Researcher: An exposed glycine, with no side chain to keep a neighbour off its backbone, marks this site on a DUF4913 domain-containing protein from Streptomyces.

The target sequence is: MAQDADDTVPNEALLYTDDLTEADVIALTEFLDRRLEEMAGRHPEGSDEHAAAVGFSRLVAMDGLQLRDYVNAWRDVEHRHEYPVPENALRQEIHFGWIHLCQAVAGWSGHAEFNAARWRVLRWFCPQHQEFVEAATGDAWTCAEPDEPATGTWRPAAHP

The starting minibinder is: MSEKERIIKFYEDHLRFYKEALKELEEFERKFGSSPFVKAEISILKRIIEMVKEKLEEKRAER

A model of the two together, with the target as the first chain:
Amino acid sequence: MAQDADDTVPNEALLYTDDLTEADVIALTEFLDRRLEEMAGRHPEGSDEHAAAVGFSRLVAMDGLQLRDYVNAWRDVEHRHEYPVPENALRQEIHFGWIHLCQAVAGWSGHAEFNAARWRVLRWFCPQHQEFVEAATGDAWTCAEPDEPATGTWRPAAHP
Amino acid sequence: MSEKERIIKFYEDHLRFYKEALKELEEFERKFGSSPFVKAEISILKRIIEMVKEKLEEKRAER
Repeated sequence: MAQDADDTVPNEALLYTDDLTEADVIALTEFLDRRLEEMAGRHPEGSDEHAAAVGFSRLVAMDGLQLRDYVNAWRDVEHRHEYPVPENALRQEIHFGWIHLCQAVAGWSGHAEFNAARWRVLRWFCPQHQEFVEAATGDAWTCAEPDEPATGTWRPAAHP
Repeated sequence: MSEKERIIKFYEDHLRFYKEALKELEEFERKFGSSPFVKAEISILKRIIEMVKEKLEEKRAER
């Protein structure tokens, strides 16, 4: 009976882009917000550190809310096809938006509250290759047109 | 200035920045017309403003 409850999702490793939740984005961005708030408090206005906290905080707020909106649209299975962006484009925006946030938070990987199980680069299912790919920068977007000869198949950084 | 006072000012400055940005974008929408991108940005700014207001109230309430 208790095994049918999905209350353990926050404790499981997050592996696939399609499984990203709004709660994941909120948790990561709130962690970042706390780090930047602390930095702004510790350093005087006018210092480089305070200015960095201001700028970084503004980027996190904009990118975080945008990603949450995309995730909510994706997970609304009943209406996702009505979203004004094609489903493949929506999935791609989620995938790279999450990569950007994971890169932003990576410097705190030693922090006690850092959630390594969830805050990680995720695998994206490539319908053209019928396989899951893990973007080590760029892999996922090179699969957009796998059968097109030579003109759209550039793959940065992931080849060796 | 204390750490708490700097944090409060940090959020007050954010709130001022986002309110002005929203006003400018709403004026742009009225003058040049709307689009899905303009509506999305306005929605995001409104939500950021509410989040910053909540954070500011939390920090002001701390002892």

How do they meet?

Modeller: All structures and binding changes here are computed predictions, not observations. The binder's first helix runs over that glycine, Gly41, and target Glu37, Val54 and Arg58. Its second helix covers target Met62 and Leu65 and reaches Asp69.

Researcher: The first candidate puts valine in place of binder Phe17 and methionine in place of Arg47. Is that enhancing, neutral or detrimental?

Modeller: Strongly detrimental, by prediction. In the parent sequence, the best design so far, Phe17 lies against target Arg58, while Arg47 touches target Leu65 and forms a salt bridge with Asp69. The candidate has no reliable bound structure. Losing the ring, the charge or both could be responsible.

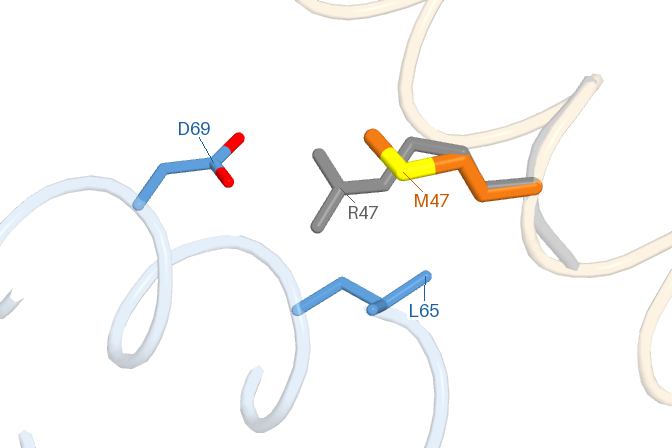
Methionine (orange) in place of Arg47 (gray), laid onto the earlier design's pose, with target Leu65 and Asp69 (blue). Here and below, any dashes link polar atoms that lie close in one sampled model; the description keeps to bonds found in a majority of the models.

Researcher: With histidine in place of Glu3 and tryptophan in place of Ile48, does the binder keep, gain or lose binding?

Modeller: It is predicted to lose a great deal. Glu3 rests on target Gly41, and Ile48 fits against target Ala61, Met62 and Leu65. Tryptophan may be too bulky there, but the candidate cannot be placed with confidence, and neither substitution is isolated.

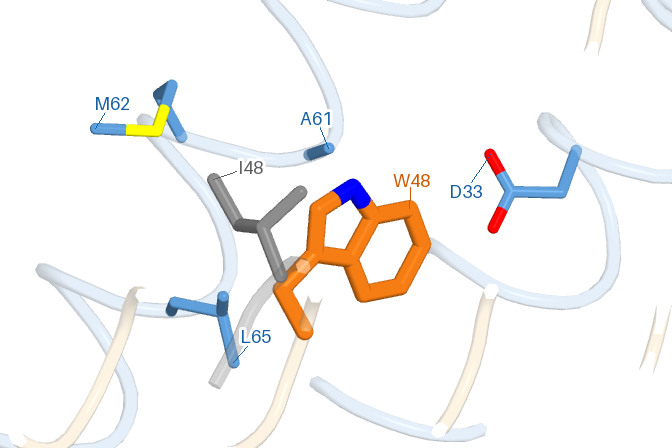
Tryptophan in place of Ile48, with target Ala61, Met62 and Leu65.

Researcher: Does asparagine in place of His14 make a better binder than the parent sequence?

Modeller: Yes, it is predicted to be better. His14, in the first helix, touches target Val54 and Arg58 and hydrogen-bonds to Ser57. The smaller amide hydrogen-bonds to both Ser57 and Arg58. Binder Phe10 now also meets Ser57, and binder Tyr18 meets Arg58, suggesting a closer fit. Asn14 is carried forward.

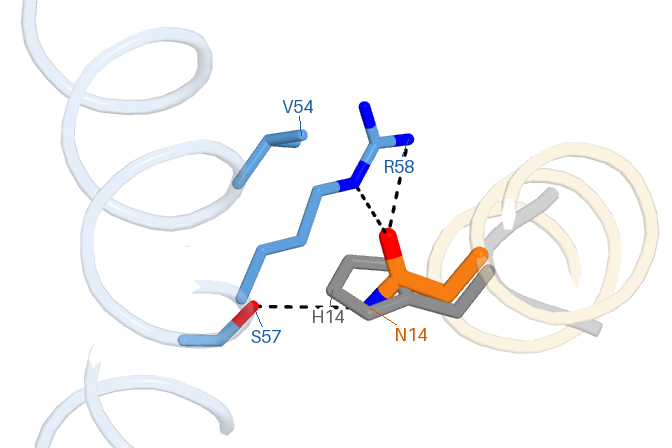
Asparagine in place of His14, with target Val54, Ser57 and Arg58.

Researcher: Is proline in place of Glu3 expected to increase affinity?

Modeller: No, little change is expected. Proline rests on target Gly41 as glutamate does, and is probably tolerated because it sits at the start of the helix. The parent sequence stays.

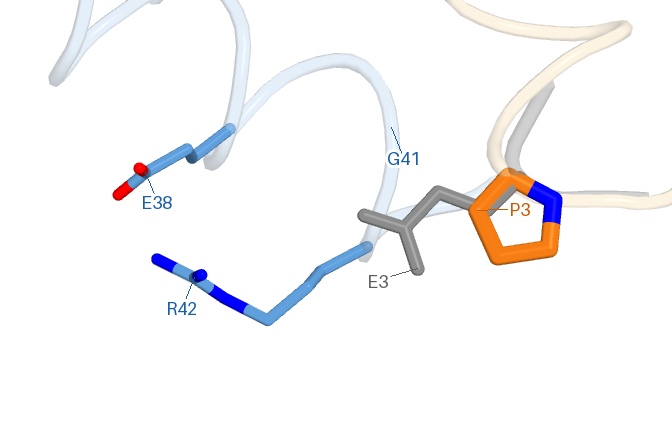
Proline in place of Glu3, with target Glu38, Gly41 and Arg42.

Researcher: How would you classify valine in place of Arg6 with leucine in place of Met51?

Modeller: As very detrimental to predicted affinity. Arg6 hydrogen-bonds to the backbone of target Gly41 and lies along His43 and Pro44; binder Met51 touches target Leu65. No dependable pose emerges. Valine's side chain cannot make that bond and suits helices poorly, though the leucine may contribute too.

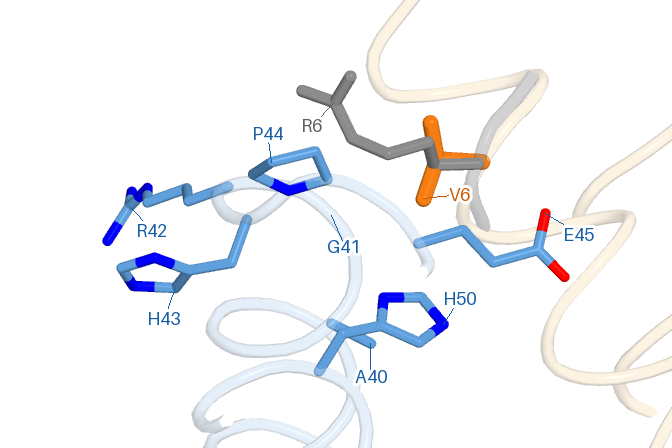
Valine in place of Arg6, with target Gly41, His43 and Pro44.

Researcher: Is binding kept, gained or lost with threonine in place of Arg6 and valine in place of Phe17?

Modeller: A large loss is predicted. The parent's contacts with target Gly41 and Arg58 are both at stake, and how this candidate would sit is uncertain. Short, beta-branched side chains might fail to reach those partners, or might weaken the first helix.

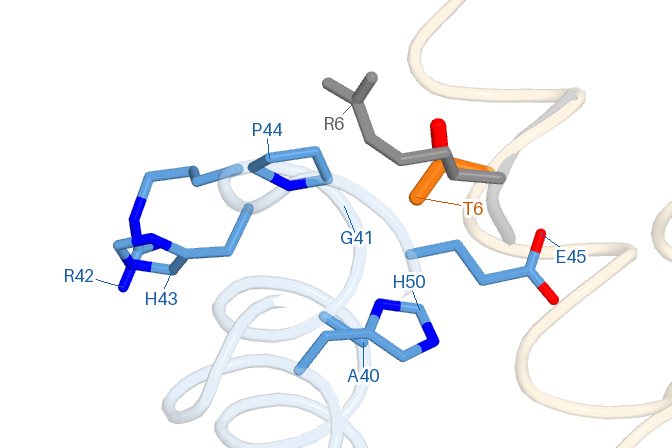
Threonine in place of Arg6, with target Gly41, His43 and Pro44.

Researcher: Is the version with valine in place of Ile7 a better binder?

Modeller: No, they are predicted to be on par. Ile7 touches target Glu37 and Gly41, whereas the shorter valine reaches only Glu37. That lost contact seems to matter little, and Ile7 stays.

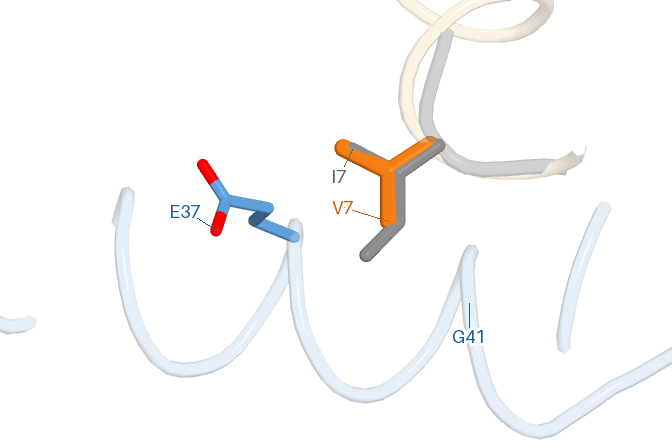
Valine in place of Ile7, with target Glu37 and Gly41.

Researcher: Should serine in place of Met1 and tyrosine in place of Phe10 increase affinity?

Modeller: Yes, an increase is expected. Phe10 sits against target Ala40, Val54 and Ser57; tyrosine keeps these and extends to Glu37 and Ala53. Neither residue at position 1 makes lasting contact, so the hydroxyl-bearing ring, covering more surface, is the likelier cause, though it is not isolated. Both join the parent sequence.

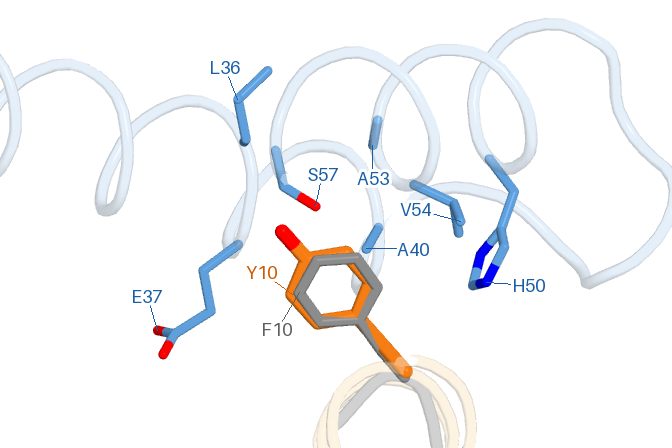
Tyrosine in place of Phe10, with target Glu37, Ala40, Ala53, Val54 and Ser57.

Researcher: Is asparagine in place of Arg6, with tyrosine in place of Lys9, enhancing, neutral or detrimental?

Modeller: Enhancing, as modelled. Asn6 gives up target Pro44 but keeps the hydrogen bond to the Gly41 backbone. Tyr9 lies against target Glu45, where lysine forms a salt bridge. Meanwhile binder Asp13 leaves the like charge of Glu45 and pairs with target Arg58. That may outweigh the lost bridge, but neither substitution can be credited alone. Both are kept.

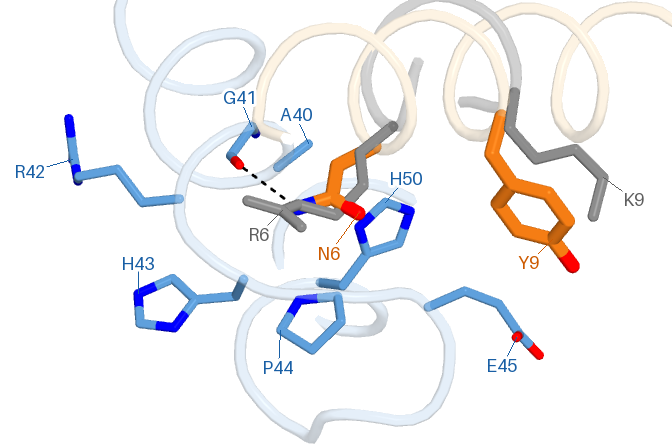
Asparagine in place of Arg6 and tyrosine in place of Lys9, with target Gly41, Pro44 and Glu45.

Researcher: On this new parent sequence, does valine in place of Ile7 keep, gain or lose binding?

Modeller: It is expected to keep it. Valine again holds target Glu37 and lets go of Gly41, and it is not adopted.

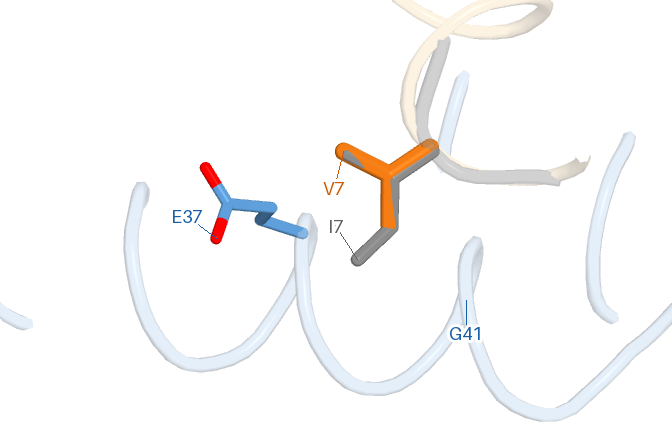
Valine in place of Ile7, beside target Glu37 and Gly41.

Researcher: Do histidine in place of Glu3 and glutamine in place of Asn14 give a better binder?

Modeller: No, a far poorer one is predicted. His3 stays on target Gly41 and adds a hydrogen bond to Glu38. Gln14 retains the bonds to target Ser57 and Arg58 and adds another to the Val54 backbone, while binder Tyr10 bonds to Ser57. These contacts do not explain the loss; extra hydrogen bonds are no guarantee of improvement.

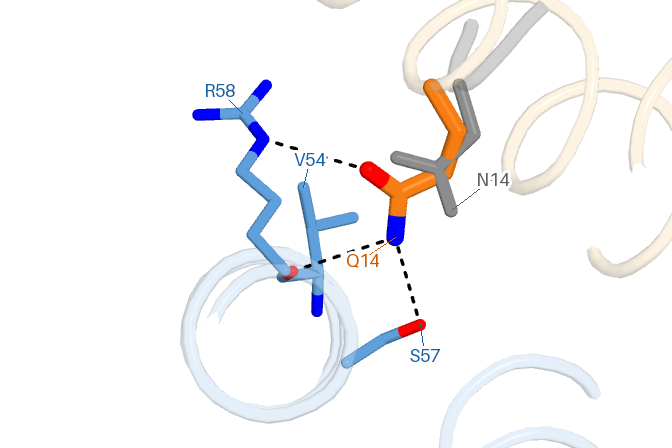
Glutamine in place of Asn14, with target Val54, Ser57 and Arg58.

Researcher: Is affinity expected to rise with proline in place of Glu3 and alanine in place of binder Glu57?

Modeller: No, it is expected to stay about level. Proline only grazes target Gly41, where glutamate rests, and binder position 57 has no stable contact either way. Neither is retained.

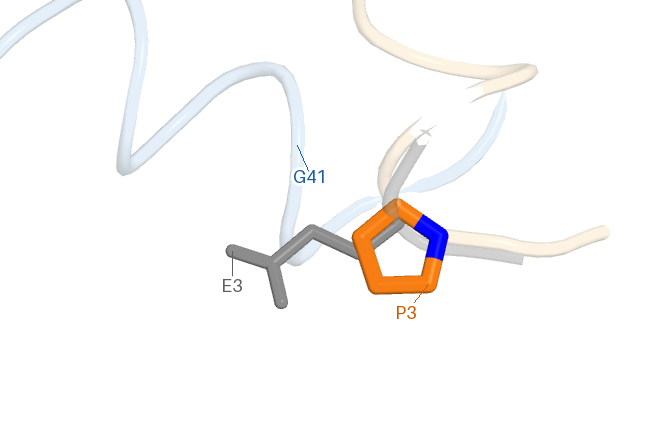
Proline in place of Glu3, with target Gly41.

Researcher: How do you classify phenylalanine in place of Tyr9 with tryptophan in place of Ile44?

Modeller: Strongly detrimental in the prediction. Phe9 keeps target Glu45 and adds His50. Ile44 nestles against target Met62, Leu65 and Gln66, but tryptophan keeps only Gln66 and hydrogen-bonds to Asp69, and the binder shifts. The large ring may push the second helix off its hydrophobic patch, although Phe9 could share the blame.

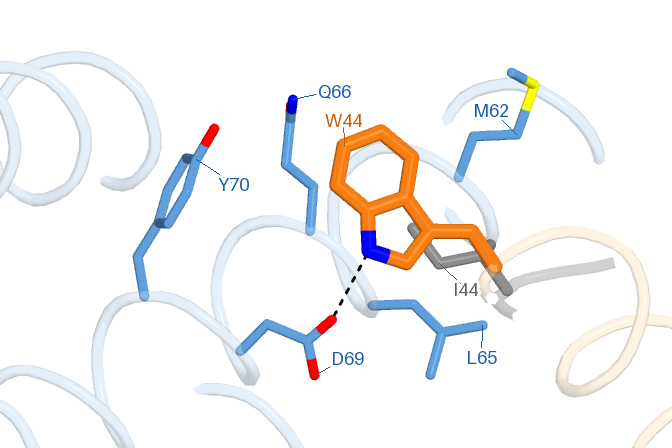
Tryptophan in place of Ile44, with target Met62, Leu65, Gln66 and Asp69.

Researcher: Would methionine in place of binder Ala40 keep, gain or lose binding?

Modeller: It is predicted to keep it. The alanine, on the second helix, has no persistent partner, while methionine reaches target Tyr70 and Tyr83. The added contact brings no clear benefit, so alanine remains.

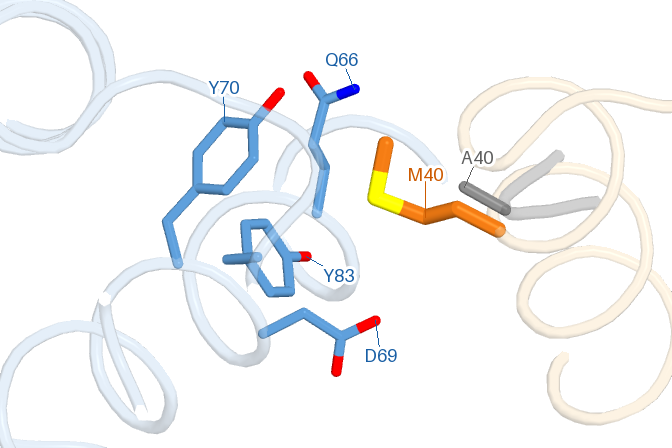
Methionine in place of binder Ala40, with target Tyr70 and Tyr83.

Researcher: Is the candidate with glutamate in place of Arg47 better than the parent sequence?

Modeller: No, its computed binding is far poorer. Arg47 lies on target Leu65 and pairs with Asp69, and with glutamate no convincing pose remains. Reversing the charge probably turns attraction into repulsion, and here no other substitution shares responsibility.

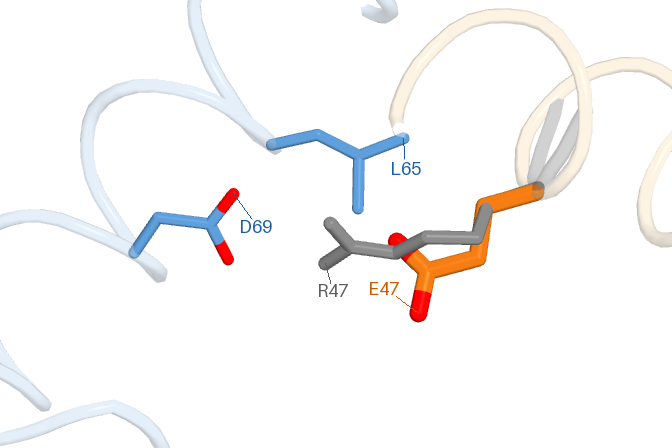
Glutamate in place of Arg47, laid onto the earlier design's pose, with target Leu65 and Asp69.

Researcher: Should proline in place of Glu3, alone on the current parent sequence, increase affinity?

Modeller: No real change is expected. Either side chain rests on target Gly41, suggesting that this contact needs no charge. Glu3 stays.

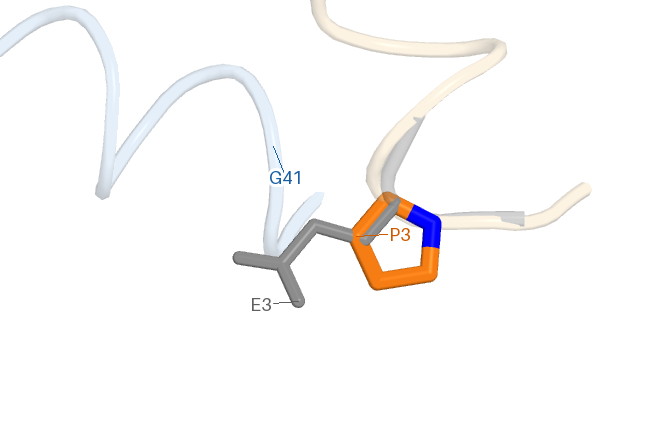
Proline in place of Glu3, beside target Gly41.

Researcher: Are lysine in place of binder Glu41 and tyrosine in place of Lys59 enhancing, neutral or detrimental?

Modeller: Detrimental to predicted affinity. Lys41 settles against target Met62, which glutamate hardly reaches. Tyr59 trades lysine's salt bridge with target Glu37 for packing and a hydrogen bond, and binder Lys55 takes up the charge pairing. That may be a poorer arrangement, but the two substitutions' effects cannot be separated. Neither is kept.

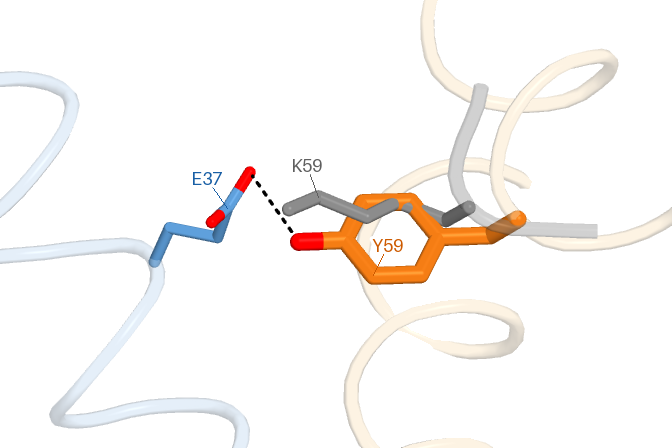
Tyrosine in place of Lys59, with target Glu37.

Researcher: Which design is best overall?

Modeller: The one carrying Ser1, Asn6, Tyr9, Tyr10 and Asn14, which is predicted to bind far better than the start, with a confidently modelled interface.

Its sequence is: SSEKENIIYYYEDNLRFYKEALKELEEFERKFGSSPFVKAEISILKRIIEMVKEKLEEKRAER

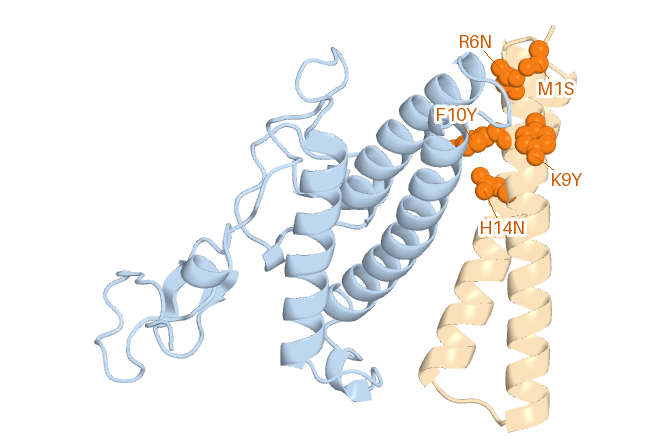
The whole final complex, with the target pale blue, the binder pale orange and side chains that differ from the start as orange spheres.

Researcher: What does this target want from a binder?

Modeller: On the first helix, the predictions favor compact hydrogen-bonding side chains among aromatic ones. Binder Asn14 bonds to target Ser57 and Arg58, and binder Asn6 to the target's Gly41 backbone. Binder Tyr10 covers the surface around target Ala40 and Val54, and Tyr9 meets target Glu45. Binder Phe17, Tyr18 and Asp13 offer target Arg58 rings and an opposite charge.

On the second helix, they favor medium-sized hydrophobic residues, Ile44 and Ile48, over target Met62 and Leu65. Positive charges face the target's acids: Arg47 pairs with Asp69, and Lys59 with Glu37, which also takes a hydrogen bond from binder Tyr11. Binder positions 3, 7, 40 and 57 tolerate some change.

The clearest thing to avoid is a negative charge at binder position 47. On the evidence of paired substitutions only, the predictions also disfavor tryptophan at 44 or 48, valine or threonine at 6, valine at 17, glutamine at 14 and tyrosine at 59.